Target, a bacterial BrnT family toxin: MDILPEPLVFEWDTGNFDKNERQHGVTNKEAEEIFVHKPLLLLQDTVHSKGEMRYQVMGETGATRLLFIVFTVRKRKVRIISARLMDKKERRMYEKAKKI

Starting design, a 78-residue minibinder: MEERREELRRELFRLLDRIRARFRRRGEMVAFVFFSSNPSLEELLVNIVIALDFMKDEDAYRRFMREYERLRRKYRAL

Structure prediction before any mutation:
């Protein structure tokens, strides 16, 4: 049972378009890339906000950038809420998972 | 051979579930790799190791690691 919709489709609107690039230097394309590269680490703690479930994941882009992303699923589309570079602890954790 | 693999798969699932339940009860952070909807033996083994790396309680870590190593030996014997 996957959390991610199949096919993988993303929702972008004025509420989240360009936000992560402005705030964190992460483009929409980069954020989408981590969902098709392995490994993708899912944190067990989910966050509820205004009645919707939010997921926290760590992944790698095609250009080897390491991202931490918060997303939700609405109407079978992935809506990226936040996308930023991993911090030091997160990178250490992710790199360990890659070596296993 | 397939019966042995499926039995081991169930044992690994149960071990992972116990580890995850402990983290949930204590409100502690843990992550796991999301490979597929129906994880393989190899994916289960990997997720157990990753989860144990988050475990701060040394006694619990050693207990779960012993269980994991027993199952890993079964896996290597397939």
């Amino acid at each position: 049972m996957d959390i991610l919709p199949e096919p993988l489709v993303f929702e972008w609107d004025t509420g989240n378009f360009d936000k992560n690039e402005r705030q964190h230097g992460v483009t929409n394309k980069e954020a989408e890339e981590i969902f098709v590269h392995k490994p993708l680490l899912l944190l067990q703690d989910t966050v509820h906000s205004k009645g919707e479930m939010r997921y926290q994941v760590m992944g790698e882009t095609g250009a080897t950038r390491l991202l931490f992303i918060v997303f939700t699923v609405r109407k079978r589309k992935v809506r990226i809420i936040s996308a930023r570079l991993m911090d030091k602890k997160e990178r250490r954790m992710y790199e360990k998972a890659k070596k296993i | 051979m397939e019966e042995r693999r499926e039995e081991l798969r169930r044992e690994l699932f149960r071990l992972l579930d116990r580890i995850r339940a402990r983290f949930r009860r204590r409100g502690e952070m843990v992550a796991f790799v999301f490979f597929s909807s129906n994880p393989s033996l190899e994916e289960l083994l990997v997720n157990i190791v990753i989860a144990l790396d988050f475990m701060k309680d040394e006694d619990a870590y050693r207990r779960f690691m012993r269980e994991y190593e027993r199952l890993r030996r079964k896996y290597r014997a397939l």

The site on the target includes its N-terminal loop (M1 to L4, and E6), a largely hydrophobic stretch from P39 to D45 with a strand at L41 to L43, the strand residue M58, and the C-terminal residues M93, K96, A97 and I100. All structures and effects here come from comparing computed predictions; none is measured. The starting design, our first baseline, has no reliable placement on the target.

## Step 1: position 34

Upon swapping F to Y at position 34, the complex is predicted to form more readily. The binder now has a defined pose, in which its loop residue Y34 pairs backbones with target L40 and rests against target M1, L4 and L40. The added hydroxyl hydrogen-bonds to the backbone of target M1, I3 and L4, which plausibly anchors the target's N-terminal loop. This variant becomes the baseline.

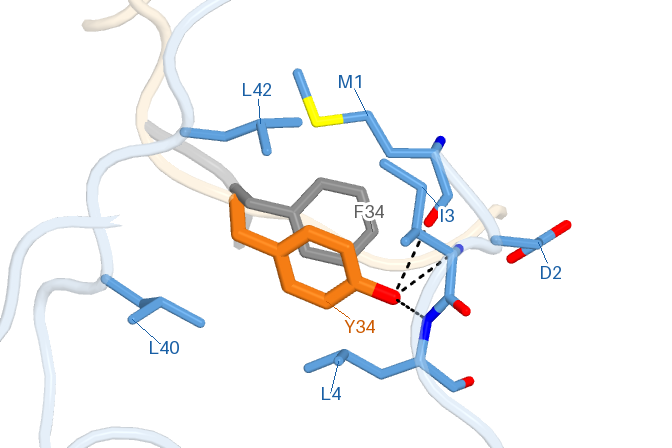
F to Y at position 34, with the old side chain gray, the new one orange, and target M1 to L4, L40 and L42 blue. Each close-up shows one of several predicted models, with close polar atoms joined by dashes; the description keeps to bonds found in a majority of the models.

## Step 2: positions 23 and 34

Under F to Y at position 23 and Y to R at position 34, predicted affinity moves sharply downward. No dependable pose remains. Binder F23, in the first helix, only grazes target Q44 and T46, so suspicion falls on replacing the Y34 ring with a flexible, charged chain among hydrophobic neighbours. The two effects are not separated, and neither swap is kept.

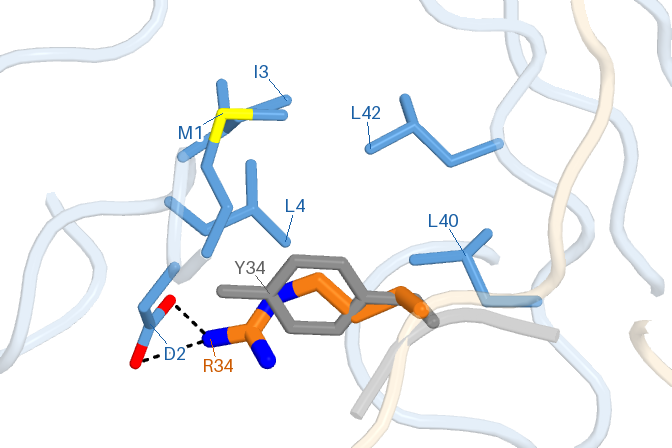
Y to R at position 34, with target M1 to L4, L40 and L42.

## Step 3: positions 34 and 53

Y to I at position 34 with D to G at position 53: probable severe impairment. The binder can no longer be placed with confidence. Isoleucine lacks the ring and hydroxyl of binder Y34, while glycine removes the salt bridge from binder D53 to target K96 and may loosen the binder's second helix. Either could be responsible, and the baseline stands.

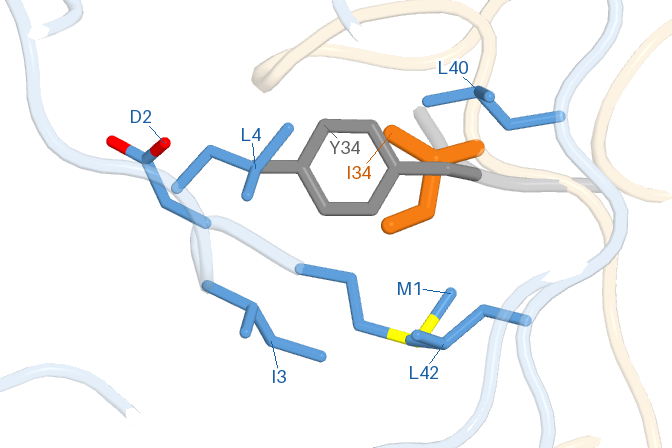
Y to I at position 34, with target M1 to L4, L40 and L42.

## Step 4: position 24

The modelled outcome of R to M at position 24 is essentially no change in engagement. Binder R24, in the first helix, brushes target Q44 and T46, whereas methionine settles against T46. That packing seems too peripheral to matter, and the baseline keeps arginine.

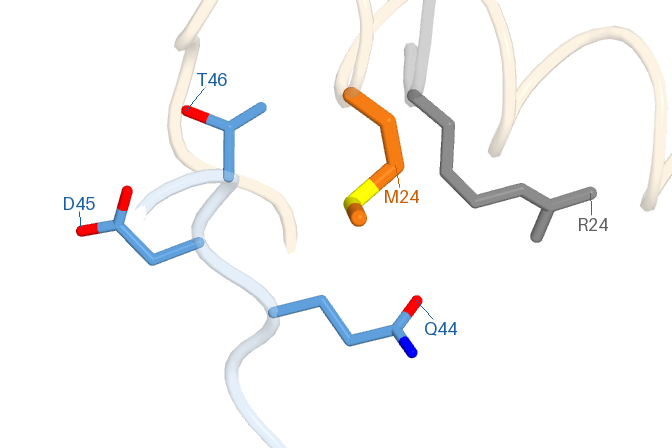
R to M at position 24, with target Q44, D45 and T46.

## Step 5: position 24

R to K at position 24 is expected to leave binding about as is. Lysine retains the positive charge and a faint contact with target Q44, but no longer reaches target T46. Arginine's light touch there apparently contributes little. The swap is not adopted.

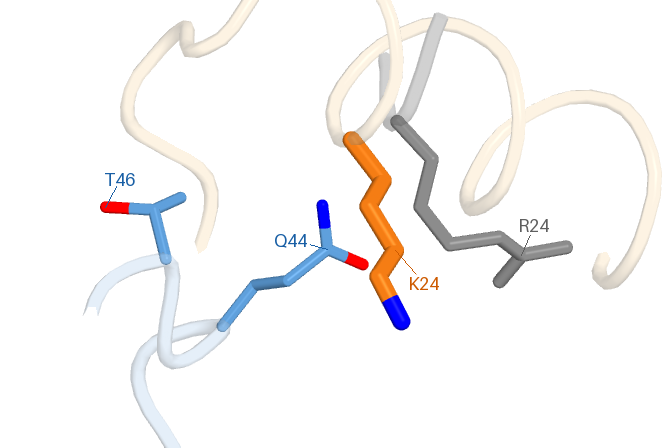
R to K at position 24, with target Q44 and T46.

## Step 6: positions 34 and 37

With Y to F at position 34 and S to G at position 37, the variant is predicted to bind less strongly than the baseline. Binder F34 lies against target M1, I3, L4 and L40 and still pairs backbones with L40, but the hydroxyl's hydrogen bonds are gone. Binder G37 keeps the backbone hydrogen bond that serine makes to target D2. The missing hydroxyl is the likelier cause, though glycine may also slacken the loop. Both swaps are dropped.

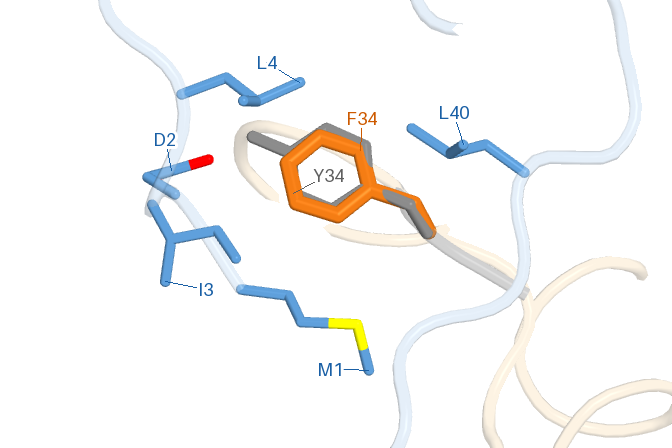
Y to F at position 34, with target M1 to L4 and L40.

## Step 7: position 24

Upon swapping R to N at position 24, the modelled complex forms about as readily. Asparagine turns a glancing contact with target Q44 into a hydrogen bond. At the rim of an interface such a bond may merely replace one with water, which fits the indifference of this position to methionine and lysine too. Arginine stays.

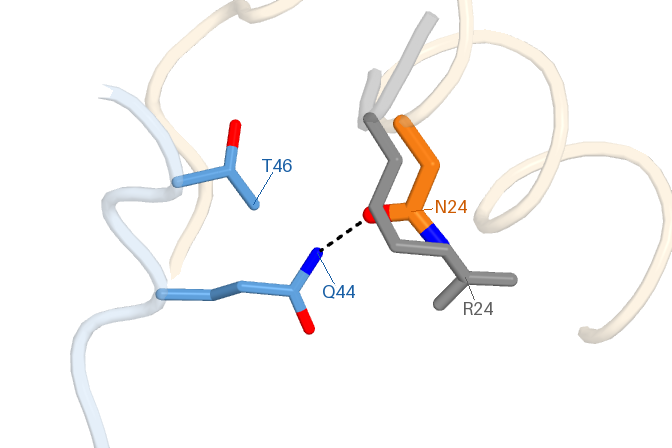
R to N at position 24, with target Q44 and T46.

## Step 8: position 35

Under F to L at position 35, computed affinity moves downward. The ring of binder F35, in the loop, lies against target M1, which the smaller leucine hardly reaches. Binder V33 also loses its packing with target P39. A broad side chain seems useful for covering the methionine, and the baseline keeps phenylalanine.

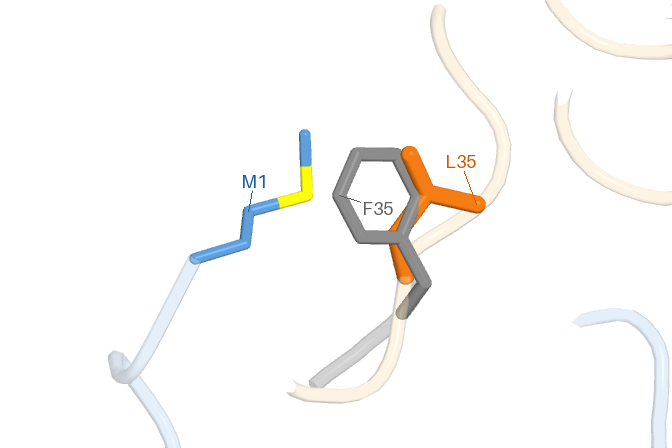
F to L at position 35, with target M1.

## Step 9: positions 32 and 49

F to L at position 32 with V to E at position 49: probable improvement. In the binder's strand, L32 preserves the backbone pairing with target L42 and the contact with target M1. It gives up target Q44, against which binder R20 now packs. Binder E49, in the second helix, only skims target I100, as valine does. Leucine may fit more comfortably, or glutamate may suit the target's lysine-rich C-terminus, but the contacts do not decide it. Both swaps enter the baseline.

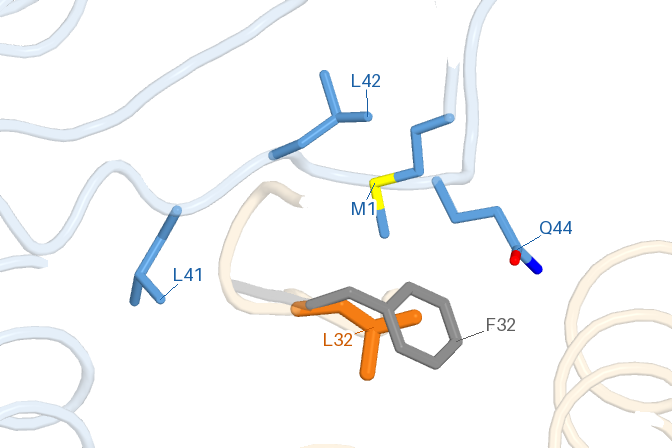
F to L at position 32, with target M1, L41, L42 and Q44.

## Step 10: positions 34 and 54

The predicted outcome of Y to I at position 34 and F to L at position 54 is a loss of engagement. Binder I34 still pairs backbones with target L40, but leaves the target's N-terminal loop for its K38. Binder L54 meets target M93 just as phenylalanine does.

The pose shifts: binder E28 and M29 pick up contacts along target Q44 to T46, while binder R20 and V30 lose contacts with Q44. Loss of the tyrosine anchor could explain the slide, although it is not isolated here. Neither swap is kept.

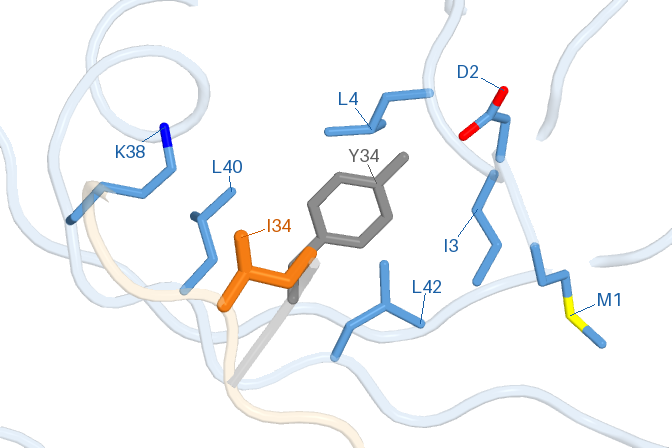
Y to I at position 34, with target M1 to L4, K38, L40 and L42.

## Step 11: positions 32 and 34

L to V at position 32 with Y to F at position 34 is expected to weaken binding greatly. The prediction yields no trustworthy pose. Phenylalanine cannot make tyrosine's side-chain hydrogen bonds, and the shorter valine may fall short of target M1, so the pair could undo two holds on the same target loop. The baseline is unchanged.

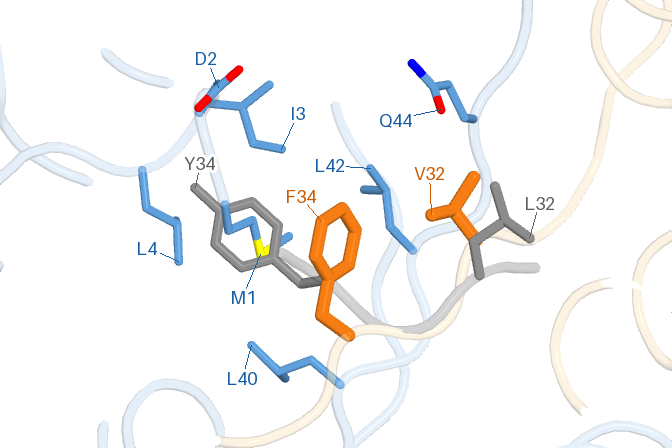
Y to F at position 34 and L to V at position 32, with target M1 to L4, L40, L42 and Q44.

## Step 12: position 34

With Y to L at position 34, the variant is predicted to bind far less strongly than the baseline. This swap alone leaves the binder without a settled pose. Hydrophobicity is apparently not enough beside target M1, I3, L4 and L40, where tyrosine supplies both a flat ring and a hydroxyl that reaches the backbone. Tyrosine stays.

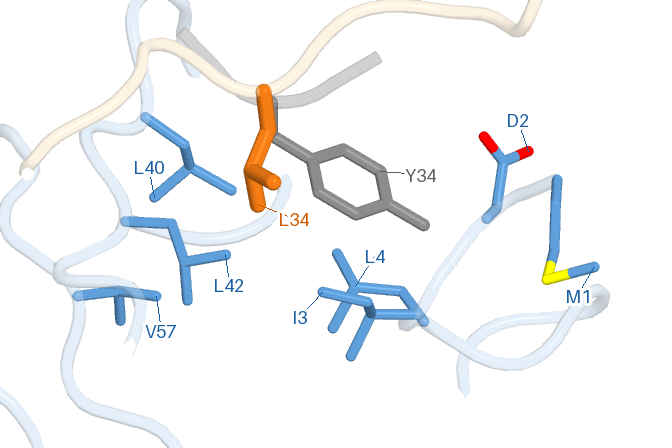
Y to L at position 34, with target M1 to L4, L40, L42 and V57.

## Step 13: position 46

Upon swapping V to D at position 46, the complex is predicted to form less readily. From the binder's second helix, both side chains touch target I100, but a carboxylate is probably a poor partner for that nonpolar surface. Binder V33 also loses contact with target L41. The baseline keeps valine.

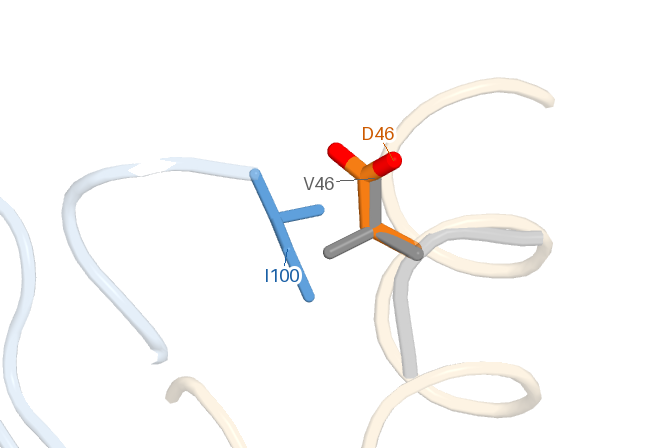
V to D at position 46, with target I100.

## Step 14: positions 35 and 54

Under F to W at position 35 and F to V at position 54, predicted affinity moves sharply upward. Binder W35 still lies against target M1, though without the backbone hydrogen bond that F35 makes to it. Binder V54 gives up target M93 and finds no lasting partner. Binder L32 takes over from R20 in packing against target Q44, and binder Y34 stops packing against target I3.

These contacts do not account for so large a gain. The wider indole may cover target M1 better, consistent with leucine's poorer showing in step 8, but a smaller residue at position 54 could also let the binder settle. Both swaps join the baseline.

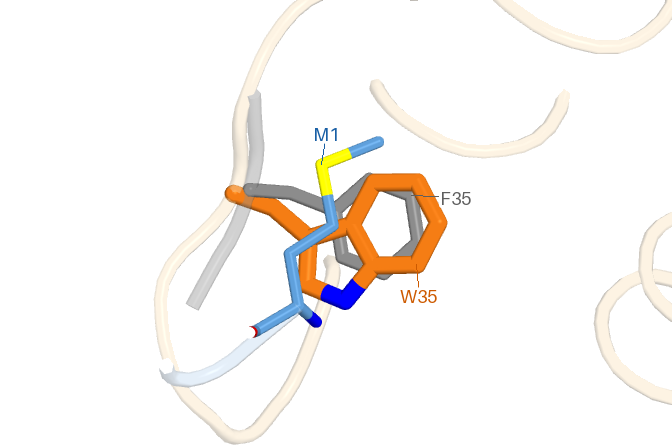
F to W at position 35, with target M1.

## Step 15: position 53

D to S at position 53: probable major impairment. In the baseline, binder D53 rests against target K96 and forms a salt bridge with it; with short, neutral serine, no credible pose emerges. The charge pair looks like an anchor, which suggests that glycine here may have contributed to the loss in step 3. Aspartate is retained.

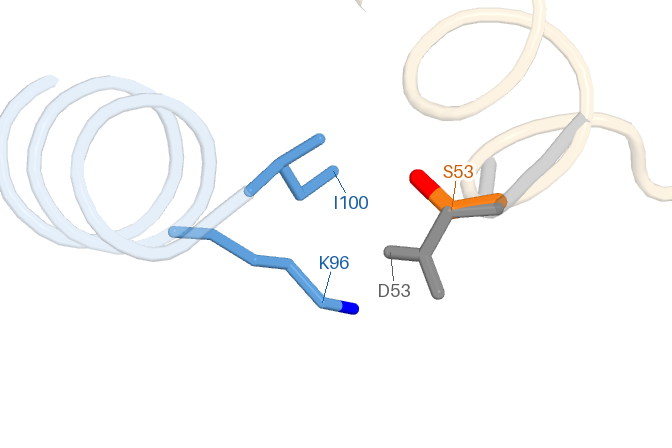
D to S at position 53, with the variant laid onto the earlier design's pose beside target K96 and I100.

## Step 16: position 36

The computed outcome of S to E at position 36 is no real change in engagement. Binder S36, in the loop, pairs backbones with target D2, whereas glutamate only grazes that residue. Meanwhile binder Y34 regains its packing with target I3. The changes may offset each other or both be minor. The baseline keeps serine.

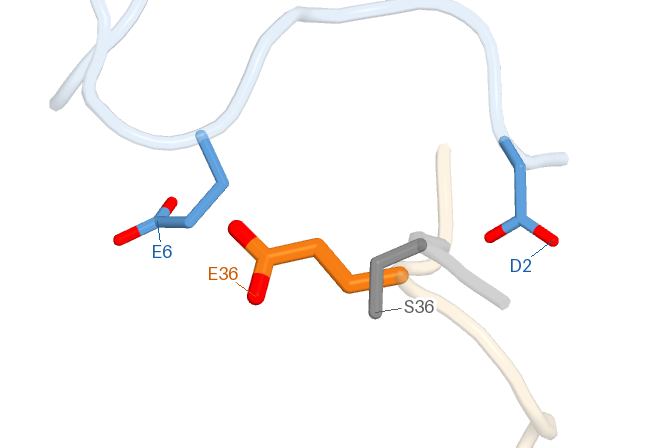
S to E at position 36, with target D2 and E6.

## Step 17: position 31

A to Y at position 31 is expected to weaken binding severely. Binder A31 tucks its methyl group against target L41 and L43, and the tyrosine variant has no reliable placement. The ring is probably too bulky for that space and keeps the two strands from pairing. Alanine stays.

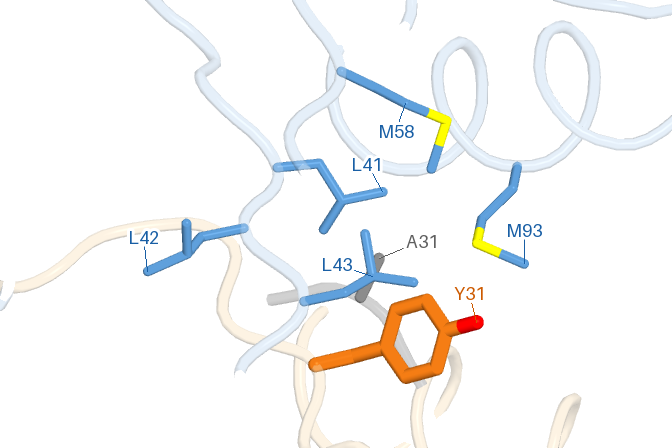
A to Y at position 31, with target L41, L42, L43, M58 and M93.

## The resulting design

The best design comes from step 14 and is predicted to bind far better than the start, with a confidently modelled interface. It carries F to L at position 32, F to Y at 34, F to W at 35, V to E at 49 and F to V at 54.

Final sequence: MEERREELRRELFRLLDRIRARFRRRGEMVALVYWSSNPSLEELLVNIEIALDVMKDEDAYRRFMREYERLRRKYRAL

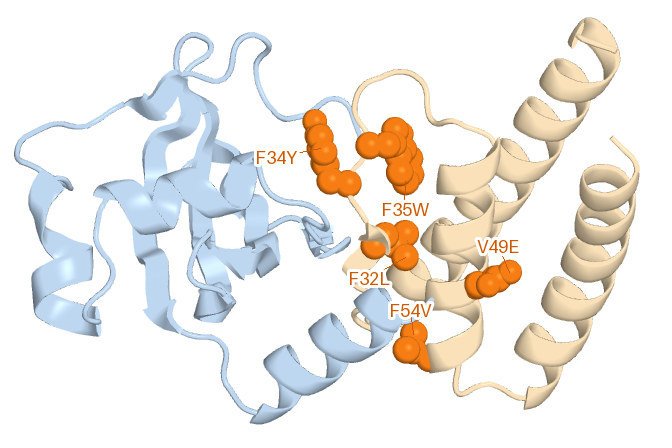
The whole final complex, with the target pale blue, the binder pale orange, and side chains that differ from the start as orange spheres.

## What this target wants

The predictions favor a binder that runs a strand alongside the target's, with the backbones of binder V30, L32 and Y34 bonded to target Q44, L42 and L40. Binder M29, A31 and V33 add nonpolar packing along this stretch, and position 31 appears to need a small side chain.

At the target's N-terminal loop, they favor tyrosine at binder position 34, its ring against target M1, L4 and L40 and its hydroxyl bonded to the backbone of I3 and L4. A large aromatic at binder position 35 and leucine at 32 cover target M1, though the gains with W35 and L32 each come alongside a second swap.

At the target's C-terminal end, they favor aspartate at binder position 53 opposite target K96, and valine over aspartate at 46. Binder I50 lies against target A97 and I100, and binder E49 against I100. Binder position 54 need not touch the target, and positions 24 and 36 tolerate the swaps tried.

The predictions argue against replacing the binder's Y34, adding bulk at 31, shrinking 35, putting a negative charge at 46 or removing the one at 53.